# Side-chain changes in a nanobody against a DUF6881 protein

A tryptophan, the only one at the binding site, sat on a β-strand of the target, a DUF6881 domain-containing protein from Pseudomonadota. Neighbouring strands, loops and a short helix completed the site. Every structure and outcome described here is a computational prediction, and none was measured in an assay.

Target sequence: MIAIDVAWKHAFDTEPVRLVSVLDRDRYEVRKLEFFRDGRVGFADETRSSQGTALGTVPVPSLVEINEDPEFDAQETTLEMFDTLWSCHVAPIDNLDQA

Starting nanobody: QVQLVESGGGLVQPGGSLRLSCAASGFTTFSDEFKLMGWFRQAPGQGLEAVAAIYTRSGNTYYADSVKGRFTISRDNSKNTLYLQMNSLRAEDTAVYYCAALRHILLTDPSSFDYWGQGTLVTVSS

A model of the two together, with the target as the first chain:
Amino acid sequence: MIAIDVAWKHAFDTEPVRLVSVLDRDRYEVRKLEFFRDGRVGFADETRSSQGTALGTVPVPSLVEINEDPEFDAQETTLEMFDTLWSCHVAPIDNLDQA
Amino acid sequence: QVQLVESGGGLVQPGGSLRLSCAASGFTTFSDEFKLMGWFRQAPGQGLEAVAAIYTRSGNTYYADSVKGRFTISRDNSKNTLYLQMNSLRAEDTAVYYCAALRHILLTDPSSFDYWGQGTLVTVSS
């Protein structure tokens, strides 16, 4: 699995300005965080999601293809960095399910 | 005003073939307006399923596992038309098929697609 961190330049209030995702070997999203202009953070994984955020249903294109669009600035990041961001914004599911 | 119009649905026997078309209008070219186009389907009593998609600039394609090897997505930019060739059809392929288009490369969940057609019914039965 790999992690990507994508900045998206736009003027919409309803779309994320930053997307941070974990991709499987086939480049499907398995976890994602969406950061919005107003500071709201959406999340999704294979079992749950916040309202308004969902995993994509097609593979994410290569970083080169993403970066050909001037609205986007995509880079690879680490799974460790993703897990840190995730833990900051998403309550642990195992604790909630076992309570 | 962007419009997507599906056609080519109908009744077909198992093992048969159909070709769906999605005519797009209200813009200059596919690759300038849409970054991703695709086909979704909804069977009776089920949710919406992504069937096939094509990234318009690169031409890279995606297929659901259930249709790989049987369905082919393609496009004709001179006609502003997206196609789905469906071969070796099975009863479980029965659904309303929708064409959809996305203006931005990374928001590929169904609720993020910007434009949708009205759908065309495909029925596979003996």
């Amino acid at each position: 699995m790999i992690a990507i961190d994508v900045a998206w330049k736009h003027a919409f209030d309803t779309e994320p300005v930053r997307l941070v995702s974990v991709l499987d070997r086939d480049r499907y999203e398995v976890r994602k965080l969406e950061f919005f202009r107003d500071g709201r953070v959406g999340f999704a994984d294979e079992t749950r999601s916040s309202q308004g955020t969902a995993l994509g249903t097609v593979p994410v294109p290569s970083l080169v293809e993403i970066n050909e669009d001037p609205e986007f600035d995509a880079q690879e990041t680490t799974l460790e960095m993703f897990d840190t961001l995730w833990s900051c914004h998403v309550a642990p599911i195992d604790n909630l399910d076992q309570a | 005003q962007v419009q997507l119009v599906e056609s080519g649905g109908g009744l077909v026997q198992p093992g048969g073939s159909l070709r769906l078309s999605c005519a797009a209008s209200g813009f200059t070219t596919f690759s300038d307006e849409f970054k991703l186009m695709g086909w979704f389907r909804q069977a009776p009593g089920q949710g919406l399923e992504a069937v096939a998609a094509i990234y318009t600039r690169s031409g890279n394609t995606y297929y659901a596992d259930s249709v790989k090897g049987r369905f082919t997505i393609s496009r004709d930019n001179s006609k502003n038309t997206l196609y789905l060739q469906m071969n070796s059809l099975r009863a479980e392929d029965t659904a309303v098929y929708y064409c959809a288009a996305l203006r931005h490369i990374l928001l590929t969940d169904p609720s993020s697609f910007d434009y949708w057609g009205q759908g065309t019914l495909v029925t596979v039965s003996s």

Numbering runs sequentially along each chain, without an antibody scheme. Each step changed the incumbent, the best design up to that point, and every changed residue belonged to the binder, whose recognition loops are called CDR1, CDR2 and CDR3.

## Step 1: leucine 106 to isoleucine

Changing leucine 106 to isoleucine gave a design that scored about level with the incumbent. Leu106, in CDR3, had rested against a hydrophobic patch formed by the target's Val6, Ile66 and Phe72. Isoleucine has the same size but branches nearer the backbone. Its placement was uncertain, so contacts could not explain the tie, and leucine stayed.

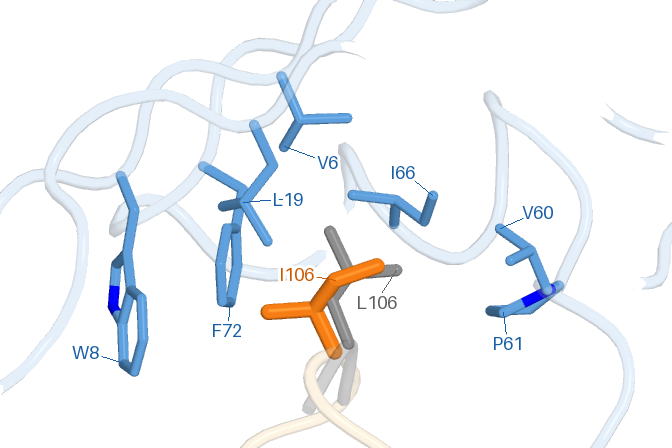
Leucine 106 (gray) to isoleucine (orange), with target residues including Val6, Ile66 and Phe72 in blue. Throughout, dashed lines are the polar contacts of just the one model drawn; the description keeps to bonds found in a majority of the models.

## Step 2: tyrosine 62 to methionine, leucine 106 to tyrosine

Together, tyrosine 62 to methionine and leucine 106 to tyrosine underperformed the incumbent in silico. Tyr62, in CDR2, had lain against the target's Val58 and Pro59, while Leu106 covered the hydrophobic patch. Neither replacement could be positioned reliably, and the loss could not be assigned to either. Both were dropped.

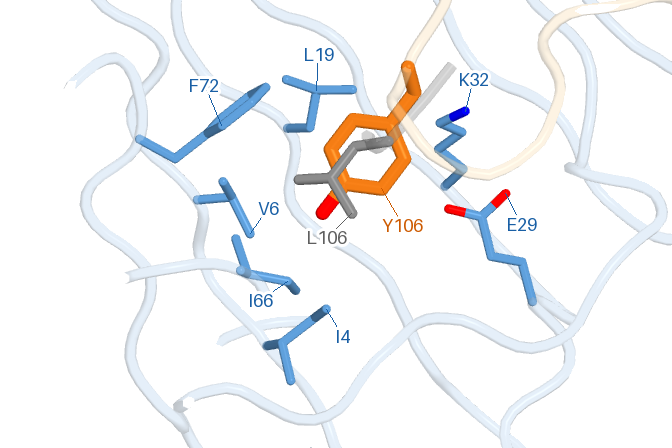
Leucine 106 to tyrosine, with target Val6, Leu19, Ile66 and Phe72.

## Step 3: leucine 107 to arginine

With leucine 107 changed to arginine, the design scored far above the incumbent. The CDR3 leucine had offered only nonpolar contact, to the target's Trp8 and Pro16. Arginine packed against target Pro16 and Leu19, formed salt bridges with Glu15 and Glu34, and hydrogen-bonded to the backbone of Gly52.

Arginine carries a positive, hydrogen-donating tip on a hydrocarbon stem. The gain probably came from reaching the acidic residues while still packing, which apparently outweighed the nearby positive charge of target Lys32. Arg107 was carried forward.

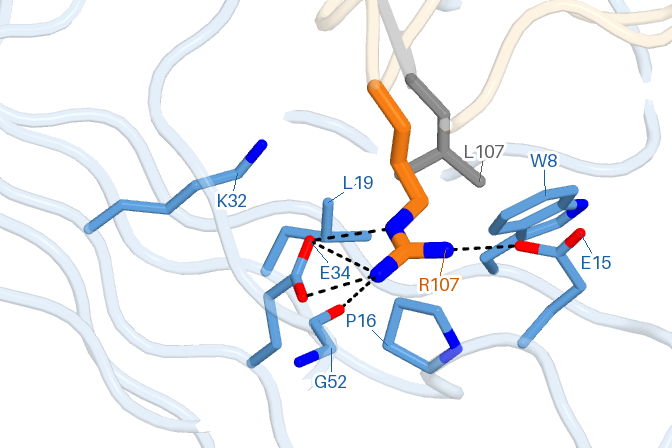
Leucine 107 to arginine, among target Glu15, Pro16, Leu19, Lys32, Glu34 and Gly52.

## Step 4: serine 58 to threonine

Serine 58 to threonine scored below the incumbent. The CDR2 serine had hydrogen-bonded to Glu65 on the target's helix. Threonine, which adds a methyl group, kept that bond and also packed against the glutamate, so the contacts offered no reason for the decline. Serine remained.

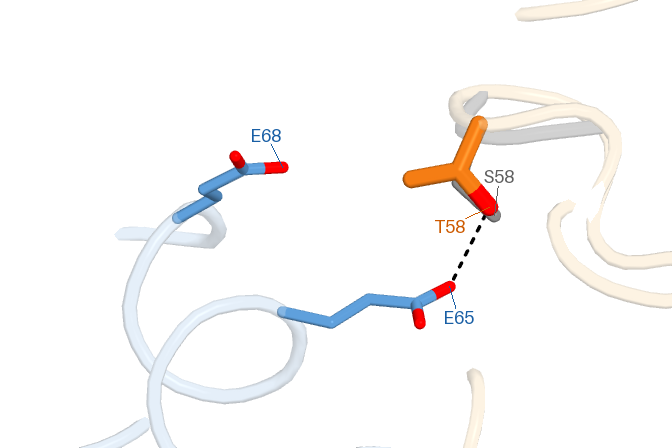
Serine 58 to threonine, beside target Glu65 and Glu68.

## Step 5: threonine 108 to serine

The change of threonine 108 to serine outperformed the incumbent in silico. This CDR3 position kept its hydrogen bonds to the target's Thr57 and Val58, including a backbone-to-backbone bond with Thr57. Its packing against Val58 disappeared, while the binder's framework residue Ala50 came into contact with target Thr57. Removing the methyl group may have let the surfaces settle together more comfortably. Ser108 joined the incumbent.

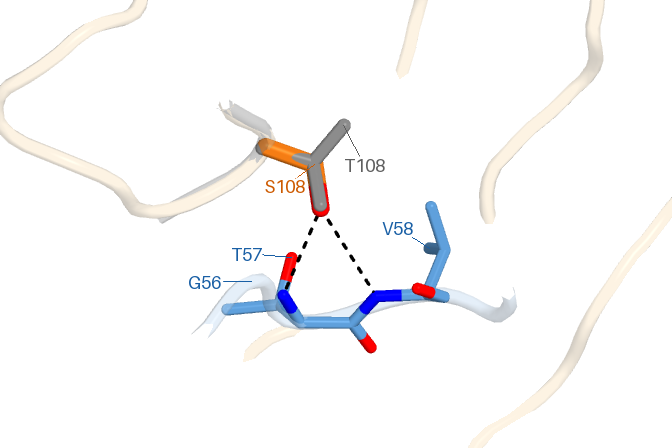
Threonine 108 to serine, alongside target Gly56, Thr57 and Val58.

## Step 6: leucine 106 to phenylalanine

Leucine 106 to phenylalanine scored far below the incumbent. The ring retained contact with target Val6 and Ile66 and reached Leu19 and Val60, but lost Phe72. Elsewhere, binder Lys35 gained a salt bridge with target Asp69. However, binder Ala50 parted from target Thr57, Ser108 lost its backbone-to-backbone bond to that residue, and Arg107 gave up the packing on target Trp8 that it had in the incumbent.

These scattered losses suggested that the bulky ring fitted only by displacing other parts of the binder. Leucine was retained.

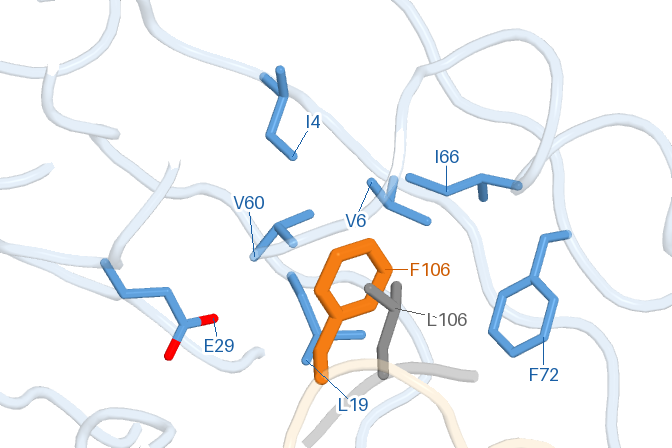
Leucine 106 to phenylalanine, with target Val6, Leu19, Val60, Ile66 and Phe72.

## Step 7: isoleucine 105 to leucine

Isoleucine 105 to leucine roughly tied with the incumbent. The CDR3 isoleucine had touched the target's Pro61, Glu65, Ile66 and Phe72, and leucine kept all but Glu65. This largely nonpolar surface seemed to accept either isomer, and the incumbent stood.

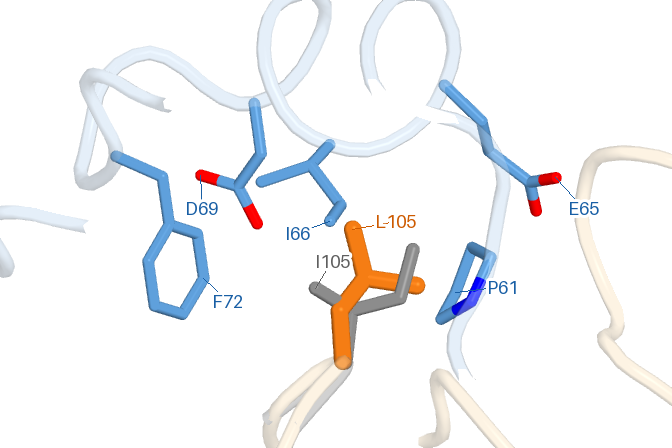
Isoleucine 105 to leucine, near target Pro61, Glu65, Ile66 and Phe72.

## Step 8: arginine 57 to serine, histidine 104 to serine

A design combining arginine 57 to serine with histidine 104 to serine underperformed in silico. In CDR2, Arg57 had formed a salt bridge with target Glu68, which the short, neutral serine only grazed. In CDR3, Ser104 still met target Trp8, as histidine had, while binder Ala50 lost contact with target Thr57. Lost charge pairing or reduced packing could have contributed, but the changes were not separated. Neither was kept.

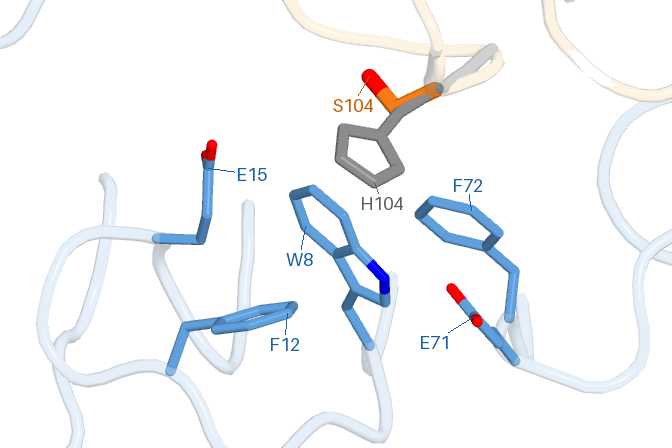
Histidine 104 to serine, with target Trp8, Phe12 and Glu71.

## Step 9: arginine 107 to tyrosine

Arginine 107 to tyrosine underperformed the incumbent by a wide margin in silico. No dependable placement emerged for tyrosine, so its contacts were unknown. A neutral ring cannot reproduce arginine's salt bridges with target Glu15 and Glu34, which was a plausible cause. Arginine stayed.

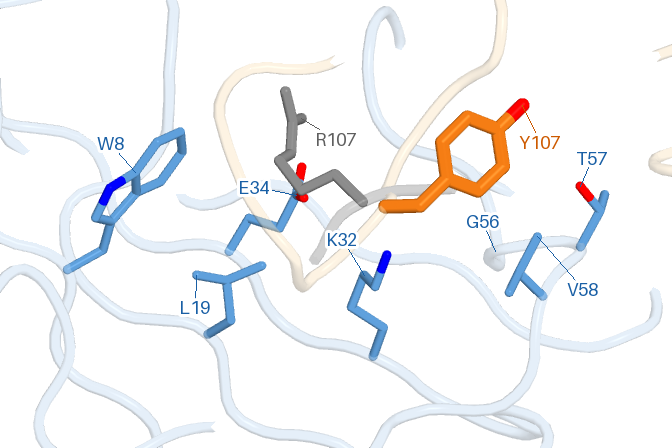
Arginine 107 to tyrosine, with target Trp8, Leu19, Lys32 and Glu34.

## Step 10: isoleucine 105 to leucine, phenylalanine 113 to tyrosine

Made together, isoleucine 105 to leucine and phenylalanine 113 to tyrosine scored above the incumbent. Leu105 packed against target Pro61 and Ile66 but no longer reached Glu65 or Phe72, and binder Ser108 lost its backbone-to-backbone bond with target Thr57. Position 113, also in CDR3, had no persistent contact with the target before or after.

Since Leu105 alone had tied with this same incumbent in step 7, the gain appeared to require Tyr113, either by itself or in combination. The contacts did not explain it, although an effect of the added hydroxyl on the loop's shape was conceivable. Both changes were carried forward.

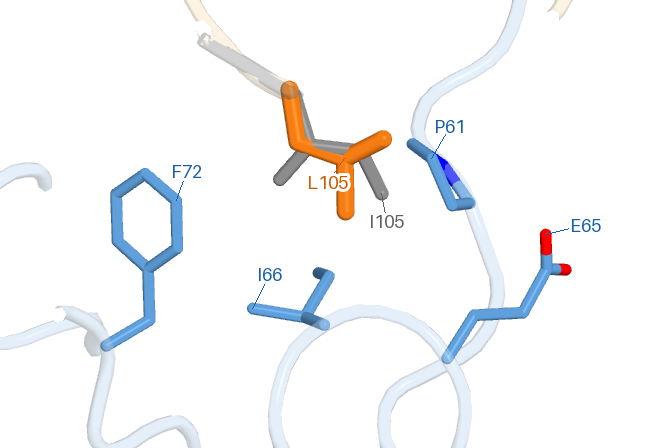
Isoleucine 105 to leucine, with target Pro61, Glu65, Ile66 and Phe72.

## Step 11: arginine 57 to asparagine, arginine 107 to glutamine

Pairing arginine 57 to asparagine with arginine 107 to glutamine produced a design that scored far below the incumbent. By now Arg57 only brushed target Glu68, and asparagine made no lasting contact. Gln107 preserved the packing on target Trp8, Pro16 and Leu19 and hydrogen-bonded to Glu34, but the salt bridges and the bond to Gly52 were gone. Losing the charge at 107 seemed the likelier cause, though this step did not isolate it. Both changes were discarded.

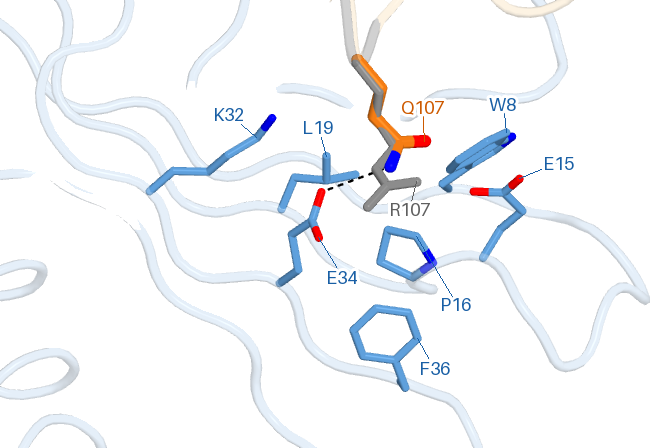
Arginine 107 to glutamine, among target Trp8, Glu15, Pro16, Leu19 and Glu34.

## Step 12: leucine 105 to methionine

In silico, leucine 105 to methionine underperformed the incumbent. Methionine kept target Pro61 and Ile66 and extended to Phe72, but binder Arg107 lost its packing on target Trp8. The longer, more flexible chain may have gained its contact at the expense of the loop's overall fit. Leu105 remained.

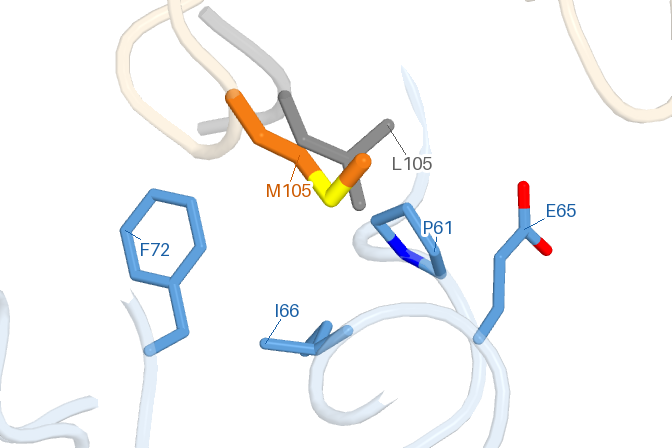
Leucine 105 to methionine, beside target Pro61, Ile66 and Phe72.

## Step 13: alanine 53 to aspartate

Alanine 53 to aspartate scored below the incumbent. The CDR2 alanine had scarcely reached target Val58, whereas aspartate pressed against it. A carboxylate beside valine gives up water without finding a polar partner, which probably made the added contact costly. Alanine was kept.

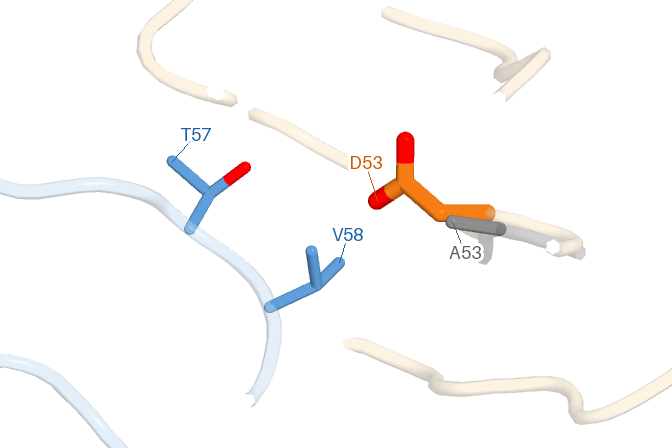
Alanine 53 to aspartate, next to target Thr57 and Val58.

## Step 14: arginine 57 to leucine

With arginine 57 changed to leucine, the design scored about even with the incumbent. Arginine's glancing contact with target Glu68 vanished, and binder Arg107 no longer lay close to target Lys32. The tie suggested that Arg57 contributed little to this incumbent, consistent with the reading of step 11. The change was not adopted.

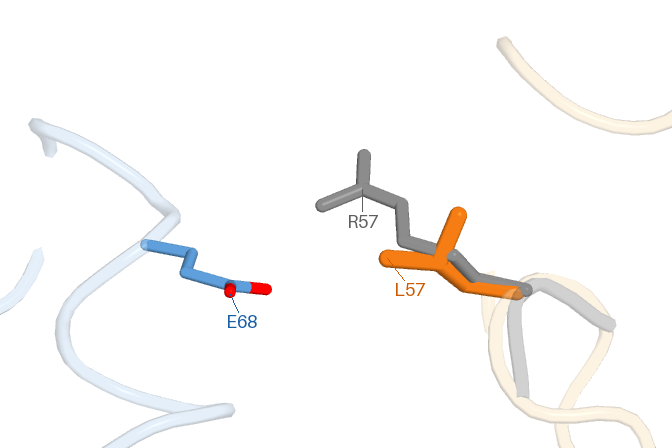
Arginine 57 to leucine, with target Glu68.

## Step 15: serine 58 to lysine

Serine 58 to lysine scored roughly on a par with the incumbent. Serine was by then only marginally in touch with target Glu65, while lysine packed against it and formed a salt bridge. The attraction may merely have repaid the cost of desolvating the charges and restraining a flexible chain. Serine stayed.

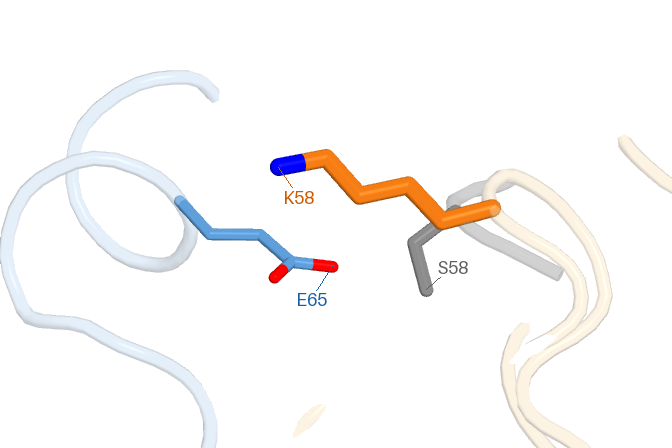
Serine 58 to lysine, beside target Glu65.

## Step 16: arginine 107 to glycine

Changing arginine 107 to glycine left the design scoring far below the incumbent. The variant could not be placed with confidence, but glycine has no side chain to pair with target Glu15 and Glu34 or to cover Trp8, Pro16 and Leu19. It may also have loosened CDR3. Arginine was retained.

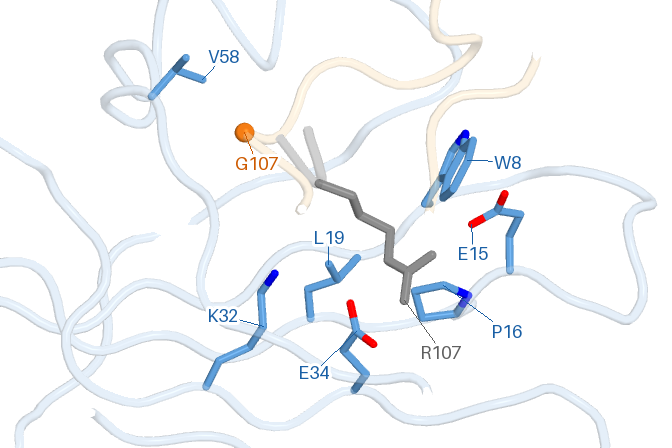
Arginine 107 to glycine, with target Trp8, Glu15, Pro16, Leu19 and Glu34.

## Step 17: proline 110 to tyrosine

Proline 110 to tyrosine underperformed the incumbent in silico. The CDR3 proline had sat against target Thr57, which tyrosine hardly met, although binder Ser108 regained its backbone-to-backbone bond there. Proline's compact packing or its rigidity probably mattered more than that bond, and the change was dropped.

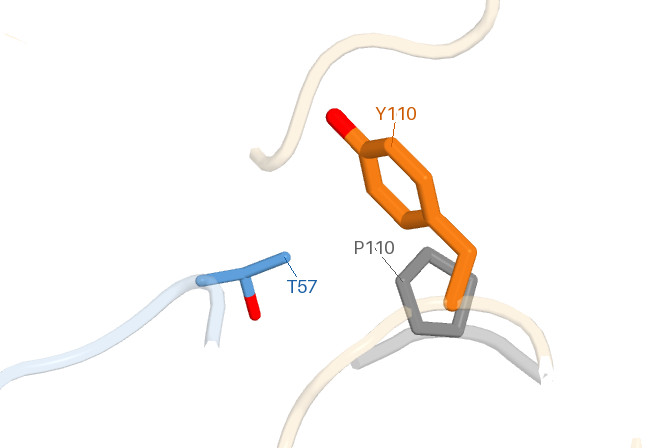
Proline 110 to tyrosine, near target Thr57.

## The final design

The best design overall came from step 10 and scored far above the start, with a confidently predicted interface. It carried isoleucine 105 to leucine, leucine 107 to arginine, threonine 108 to serine and phenylalanine 113 to tyrosine, all in CDR3.

Final sequence: QVQLVESGGGLVQPGGSLRLSCAASGFTTFSDEFKLMGWFRQAPGQGLEAVAAIYTRSGNTYYADSVKGRFTISRDNSKNTLYLQMNSLRAEDTAVYYCAALRHLLRSDPSSYDYWGQGTLVTVSS

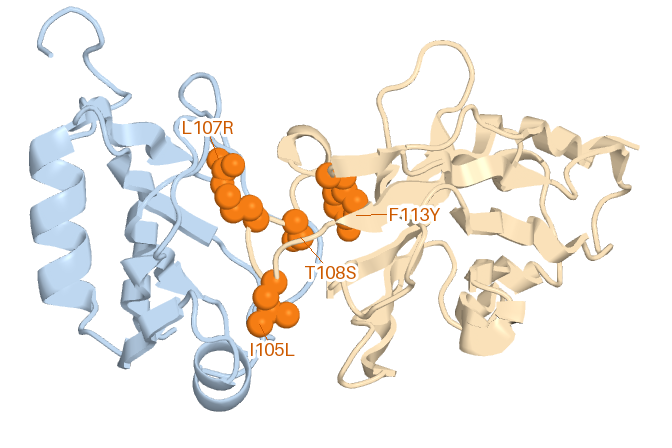
The whole final complex, with the target pale blue, the binder pale orange and side chains that differ from the start as orange spheres.

## What this target wants from a binder

Above all, the predictions favored arginine at binder position 107, pairing with target Glu15 and Glu34 while packing on Trp8, Pro16 and Leu19. Beside it they favored medium-sized, branched aliphatic residues at 105 and 106, facing the target's Val6, Pro61, Ile66 and Phe72. Along the target loop containing Thr57 and Val58, they preferred a small serine at 108 and proline at 110, with binder Leu36, Tyr55 and Tyr62 supplying further packing. Tyr113 was favored in the presence of Leu105, despite making no regular contact.

The predictions disfavored neutral replacements at 107, aromatic bulk at 106, tyrosine at 110, methionine at 105, threonine at 58 and aspartate at 53. An extra salt bridge to the target's helix brought no clear computed benefit. Added contacts were best judged by whether their chemistry matched and whether the rest of CDR3 kept its modelled hold on the target.